# Editing a nanobody against a Bacillota cytoplasmic protein

Target, a cytoplasmic protein from Bacillota (possibly one domain of it): MKDLLPVGSVVLLKDATKKLMIIGIMQVKPEENKVYDYLGVPYPEGYVGSDNNFLFNHTNINDVIFTGYTNPERDIFLKALDILYTQRNP

Starting nanobody: EVQLVESGGGLVKPGGSLRLSCAASGFTVSSSDLFWFRQAPGKEREFVSAITTEGNTAYADSVKGRFTISRDNAKNSLYLQMNSLRAEDTAVYYCVTLLLERGSRTFYWGQGTLVTVSS

Predicted complex (target, then binder):
């Protein structure tokens, strides 16, 4: 069971000065066939095009500035993702 | 447009069996990750079973050995065979898929079918 930050969280990565807002969880990078913990966009600018989206893992985070909204709906979504990940990586 | 329509719910006595069906449209069942979730009165929705595109299956501990998930590619349908039913299995059962669209996963839920297990 992964304990990932909710979408809407604002973080600062290690060795970075620009804040990112998390907009995606367990995101697939198709050309690498790889799953990242997070997809982020620059904060406060938000989405400014796909060339400014950032894929990163929880271990890349230095600071959590703001923790986003959580609810039972989000918990169910994460449960589903965790099951799929576990079944593909036993 | 993605749609999931559950059927087969009803009233059944404890120890009985029931088979739920889910007709899918707008996507191909054989190439999708599929779930059954359920929601009992006054409780949160909970995971019941899953089948991956690879055919791997998973079950909640409370249903292992009693429930079997399967799919029929020719009918583009998902099934849940429920045996040895108990009162605590009473819930609305939802057919669910998690589709990968433009690098992001989107949940699609059916409207649900009610299963009542009562003596």
């Amino acid at each position: 069971m992964k304990d990932l930050l909710p979408v809407g969280s604002v973080v600062l990565l290690k060795d970075a000065t620009k804040k990112l807002m998390i907009i995606g969880i367990m995101q697939v990078k198709p050309e690498e066939n790889k799953v990242y913990d997070y997809l982020g966009v620059p904060y406060p600018e938000g989405y400014v095009g796909s060339d400014n989206n950032f894929l990163f893992n929880h271990t890349n985070i230095n600071d959590v500035i703001f923790t986003g909204y959580t609810n039972p709906e989000r918990d169910i979504f994460l449960k589903a993702l965790d099951i799929l990940y576990t079944q593909r990586n036993p | 447009e993605v749609q999931l329509v559950e059927s087969g719910g009803g009233l059944v006595k404890p120890g009985g069996s029931l088979r739920l069906s889910c007709a899918a449209s707008g996507f191909t069942v054989s190439s999708s990750d599929l779930f059954w979730f359920r929601q009992a009165p006054g409780k949160e929705r909970e995971f019941v079973s899953a089948i991956t595109t690879e055919g791997n299956t998973a079950y909640a501990d409370s249903v292992k050995g009693r429930f079997t998930i399967s799919r029929d590619n020719a009918k583009n349908s998902l099934y849940l065979q429920m045996n040895s039913l108990r009162a605590e299995d009473t819930a609305v059962y939802y057919c669910v898929t998690l589709l990968l669209e433009r690098g992001s996963r989107t949940f699609y839920w059916g409207q649900g079918t009610l299963v009542t297990v009562s003596s």

The site is a largely hydrophobic helical surface that includes target I76, F77, A80, L81, I83 and L84. It is bordered by target Q87 and R88, and by the target segment M26–V28.

Every structure and binding effect described here is predicted by computation, not measured. Each variant is compared with the parent, the best design so far. Numbering is sequential along each chain and follows no antibody scheme.

## 1. N56→R

What does N56→R in CDR2 do?

Prediction: Predicted affinity is much lower. The parent's N56 hydrogen-bonds to the backbone of target Q87. The variant has no reliable pose, so whether losing that bond is responsible remains unclear.

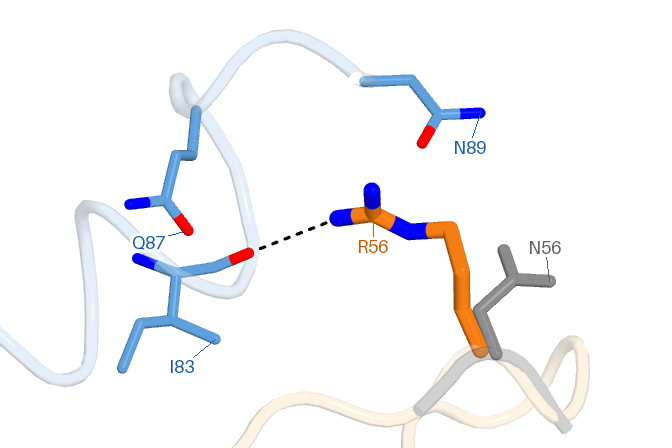
N56→R near target I83, Q87 and N89, with the old side chain gray, the new one orange and target residues blue. In every panel, a dashed line is a polar contact in that particular model; the text goes by what most predictions agree on, which may be fewer bonds.

## 2. T57→N

How does T57→N in CDR2 fare?

Prediction: The edit is predicted to be neutral and is not kept. Both side chains only graze target Q87, so probably little is at stake.

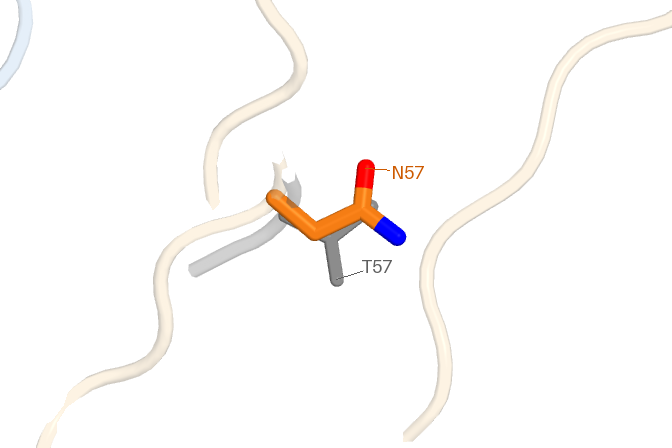
T57→N, with no target residue close enough to draw.

## 3. F107→Y

What follows from F107→Y in CDR3?

Prediction: The variant is predicted to bind worse. Binder F107 rests against target I76, F77 and A80. Tyrosine's placement is uncertain, but its hydroxyl may be costly to bury in this nonpolar patch.

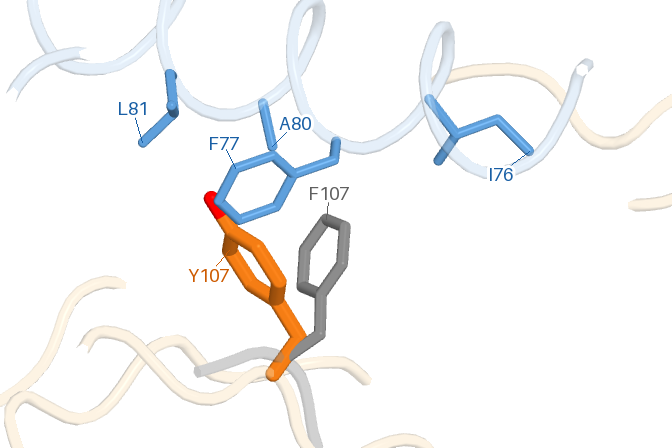
F107→Y, overlaid on the parent's pose, with target I76, F77, A80 and L81.

## 4. R105→W

What is the effect of R105→W in CDR3?

Prediction: Predicted affinity increases, and this variant becomes the parent. Like arginine, tryptophan hydrogen-bonds to the backbone of target M26 and contacts target F77 and L81. It adds packing against target L84 and Y85, plus a hydrogen bond to the latter. Binder F35 and L98 also gain contacts along the helix. The broad indole ring probably covers this hydrophobic surface better than a flexible, charged chain.

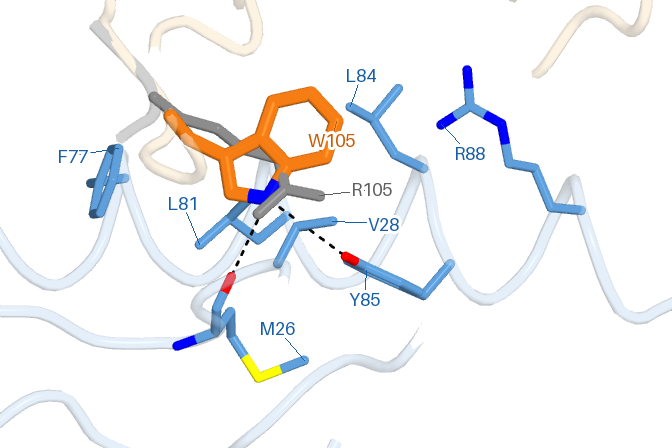
R105→W with target M26, F77, L81, L84 and Y85.

## 5. F35→Y, A50→K, G103→N, W105→S

How do F35→Y, A50→K, G103→N and W105→S act together?

Prediction: The set is predicted to be highly damaging, and no dependable pose emerges. In the parent, F35 and W105 cover the helix, A50 skims target I83, and G103 shares a backbone hydrogen bond with target V28. Losing the indole is a plausible cause, though no edit is isolated.

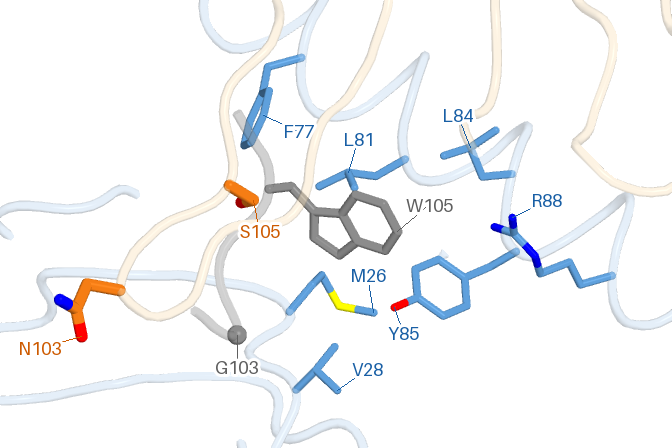
W105→S and G103→N, overlaid on the parent's pose, with target V28, L81, L84 and Y85.

## 6. D33→N, N56→R

What happens when D33→N in CDR1 accompanies N56→R?

Prediction: The pair is predicted to be beneficial, and both edits carry forward. Binder residue 33 still contacts target L84 but loses its salt bridge to target R88, while binder residue 56 loses its bond to target Q87. Binder T53 and E54 also give up their polar links to target R88.

These losses do not explain the gain. N56→R alone is predicted to be deleterious in the starting design, so its effect may depend on the surrounding sequence.

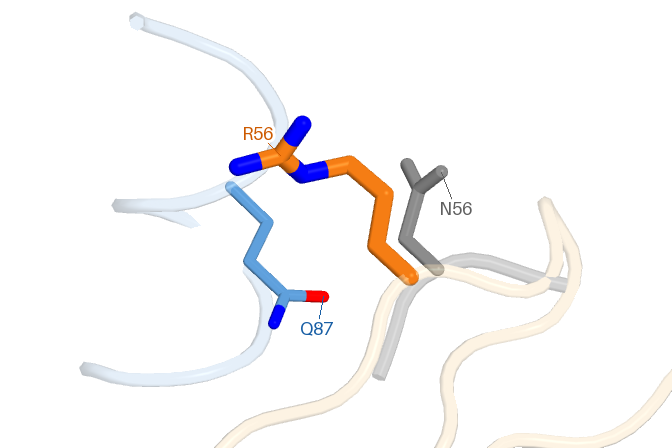
N56→R with target Q87.

## 7. T52→Y

How does T52→Y in CDR2 affect binding?

Prediction: Predicted affinity decreases sharply. Threonine has no lasting contact, whereas tyrosine hydrogen-bonds to the backbone of target I83 and lies against target L84, Q87 and R88. The added contacts do not account for the result, though the ring's bulk may strain the fit.

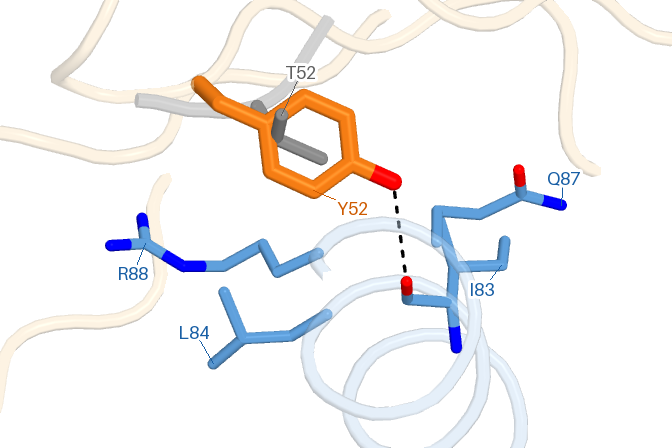
T52→Y with target I83, L84, Q87 and R88.

## 8. N33→Y, A58→L, S104→F, F107→Y

What comes of combining N33→Y, A58→L, S104→F and F107→Y?

Prediction: This variant is predicted to bind much worse and cannot be placed reliably. All four side chains grow, including binder N33 against target L84 and binder A58 beside target I83. Phenylalanine lacks the hydroxyl of binder S104, a hydrogen-bond partner of target Q27, and F107→Y is already unfavorable alone in variant 3. Any of these could contribute.

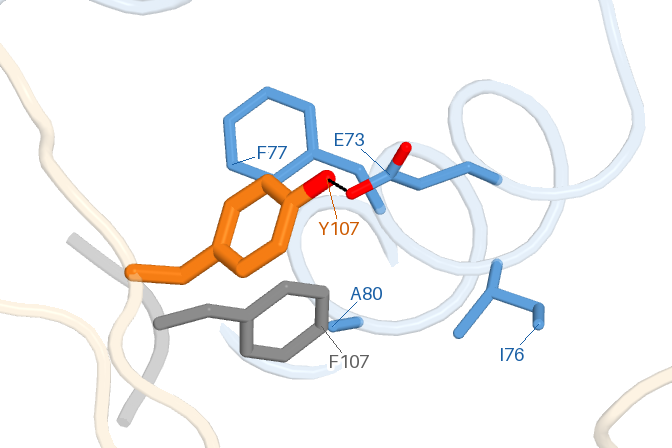
F107→Y with target E73, I76, F77 and A80.

## 9. F35→I

Does F35→I in CDR1 alter binding?

Prediction: The edit is predicted to be strongly deleterious. Binder F35 sits against target A80 and I83, and the variant's pose is uncertain. Isoleucine is also hydrophobic, which suggests that the ring's reach or flat shape matters.

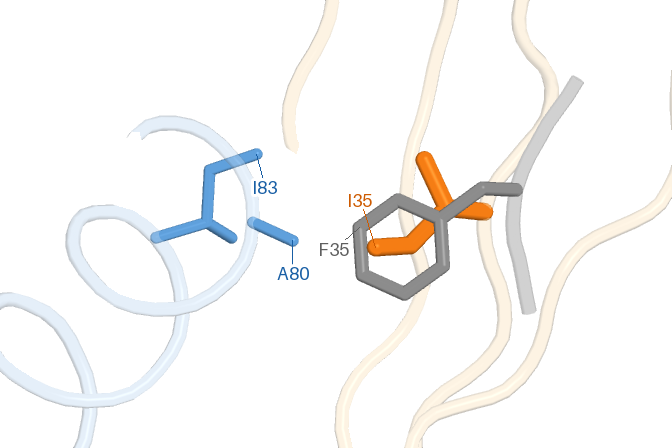
F35→I with target A80 and I83.

## 10. N33→P, R56→Y, L98→K, F107→M

Where do N33→P, R56→Y, L98→K and F107→M lead?

Prediction: Predicted affinity is far lower, with no trustworthy pose. The parent's L98 nestles among target F77, A80, L81 and L84, where lysine would probably bury a charge. Methionine also removes the ring at binder position 107, and proline may distort CDR1. The effects cannot be separated.

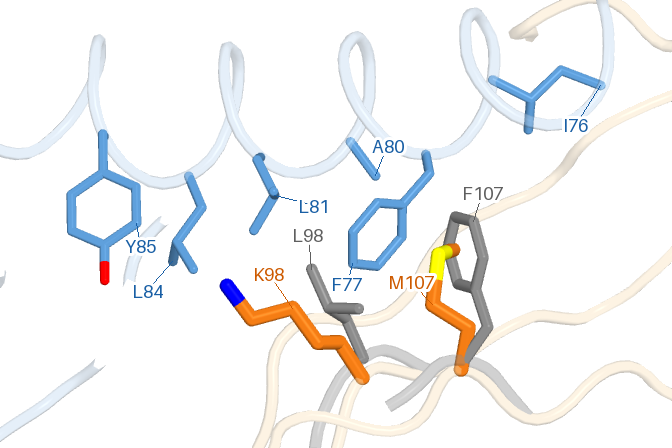
L98→K and F107→M, overlaid on the parent's pose, with target I76, F77, A80, L81 and L84.

## 11. T57→L, G103→Q

What do T57→L and G103→Q do as a pair?

Prediction: They are predicted to be tolerated, without gain, so the parent stays. Binder residue 57 remains without a stable contact. Glutamine keeps the backbone bond to target V28, packs against that residue and hydrogen-bonds to target Q27. Binder L98 loses contact with target L81, which may offset these additions.

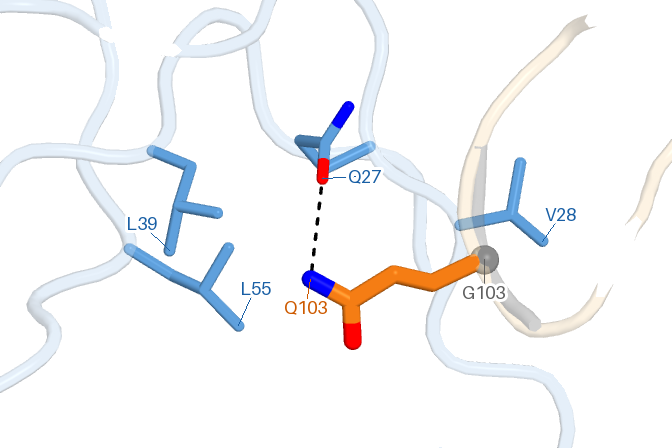
G103→Q with target Q27 and V28.

## 12. F35→D, T52→N, A58→L, L100→F

How does a variant with F35→D, T52→N, A58→L and L100→F compare?

Prediction: It is predicted to bind far worse, and its pose is unresolved. The parent's T52 and A58 make little contact, while its L100 touches target V28. Replacing the ring beside target A80 and I83 with a carboxylate is a likely cause, consistent with variant 9 but not isolated here.

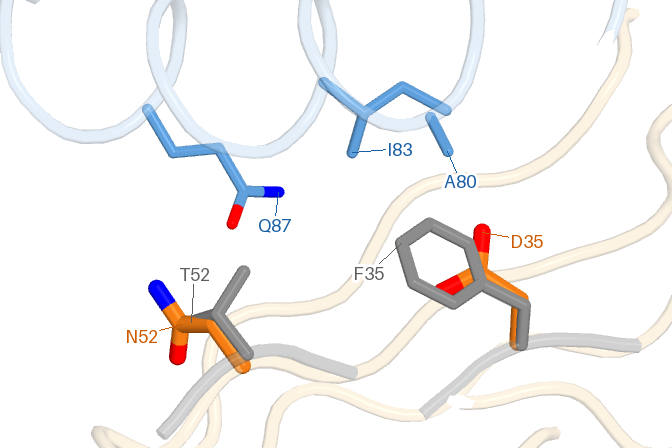
F35→D and T52→N, overlaid on the parent's pose, with target A80, I83 and Q87.

## 13. R56→T

What results from R56→T in CDR2?

Prediction: Predicted affinity decreases. Threonine settles against target Q87, whereas the parent's arginine has no persistent partner. The contacts leave this outcome unexplained.

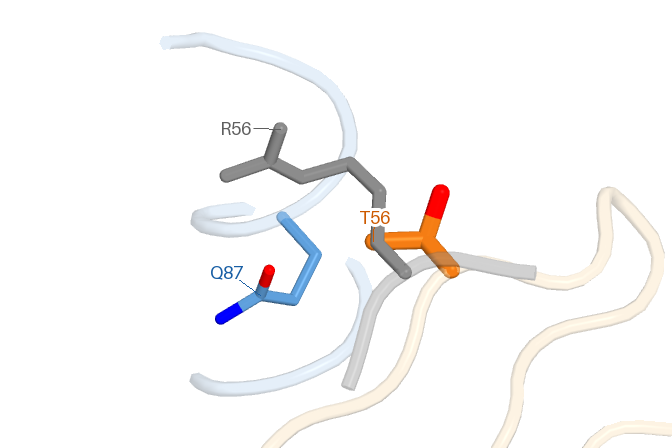
R56→T with target Q87.

## 14. T52→N, T53→Q, A58→K, E101→K

What is the joint effect of T52→N, T53→Q, A58→K and E101→K?

Prediction: The set is predicted to be advantageous, and all four edits enter the parent. Binder N52 gains a hydrogen bond to the backbone of target Q87. Binder K58 leans on target I83, which alanine only brushes, probably using its long aliphatic stem. Binder residues 53 and 101 lack stable contacts before and after. The new interactions may explain the gain, but no single edit can be credited.

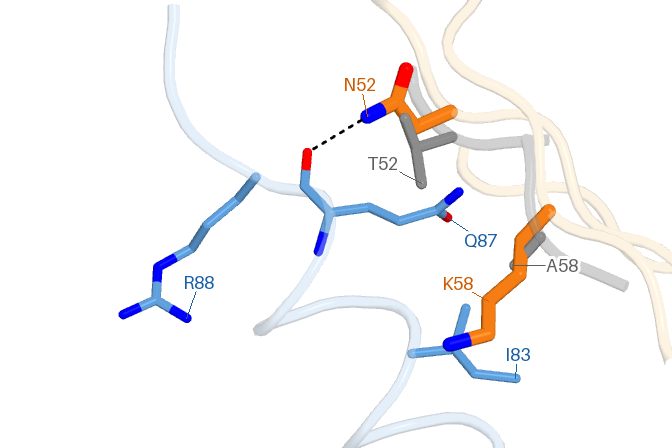
A58→K and T52→N with target I83, Q87 and R88.

## 15. T57→I, F107→N

How does binding respond to T57→I with F107→N?

Prediction: Predicted affinity is lower. Asparagine retains contact with target F77 but loses target I76 and A80. Binder residues 52 and 57 lose their hydrogen bonds to target Q87, and binder K58 leaves target I83. New framework contacts from binder F37 and R45 apparently fail to compensate.

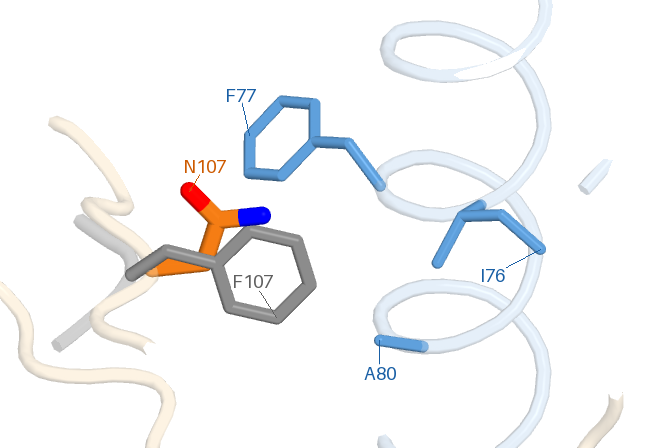
F107→N with target I76, F77 and A80.

## 16. T57→K, L100→F, S104→G, F107→Y

What happens with T57→K, L100→F, S104→G and F107→Y?

Prediction: The combination is predicted to be severely damaging and yields no credible pose. The parent's T57 and S104 hydrogen-bond to target Q87 and Q27 respectively, and its L100 contacts target V28. Disturbing these may add to the cost of F107→Y.

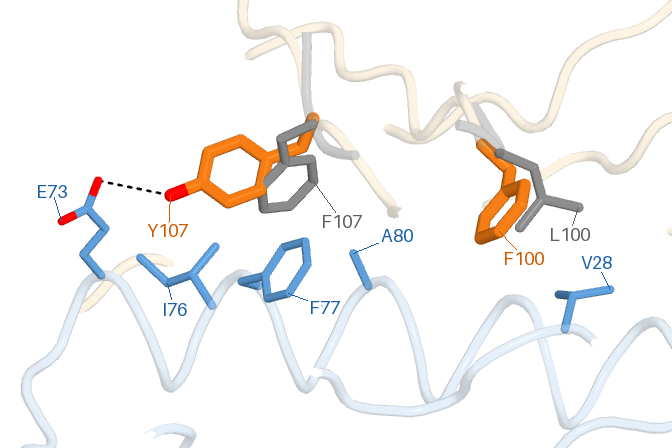
F107→Y and L100→F with target V28, I76, F77 and A80.

## The resulting design

Variant 14 is the best overall: EVQLVESGGGLVKPGGSLRLSCAASGFTVSSSNLFWFRQAPGKEREFVSAINQEGRTKYADSVKGRFTISRDNAKNSLYLQMNSLRAEDTAVYYCVTLLLKRGSWTFYWGQGTLVTVSS

It carries D33→N, T52→N, T53→Q, N56→R, A58→K, E101→K and R105→W. It is predicted to bind far better than the starting nanobody, with moderate confidence in the modelled interface.

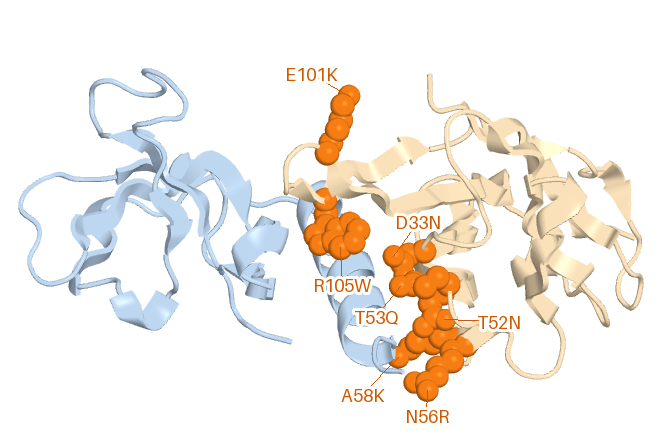
The final complex, with the target pale blue, the binder pale orange and side chains that differ from the start as orange spheres.

## What this target wants from a binder

The predictions favor hydrophobic coverage of the helix: binder F35 over target A80 and I83, binder F107 over target I76, F77 and A80, and binder L98 among target F77, L81 and L84. Tryptophan at binder position 105, reaching target L84 and Y85, is the only gain traced to a single edit. The binder's framework aromatics F37, F47 and W109 extend this surface but are untested.

At the edges, the favored design uses polar residues. Binder N52, R56 and T57 hydrogen-bond around target Q87–N89, and binder S104 bonds to target Q27, while the long chain of binder K58 covers target I83. Their individual contributions are less certain.

The predictions argue against removing the rings at binder positions 35, 105 and 107, adding polarity or charge to the hydrophobic center, and placing tyrosine at binder position 52. Extra contacts alone do not ensure higher predicted affinity.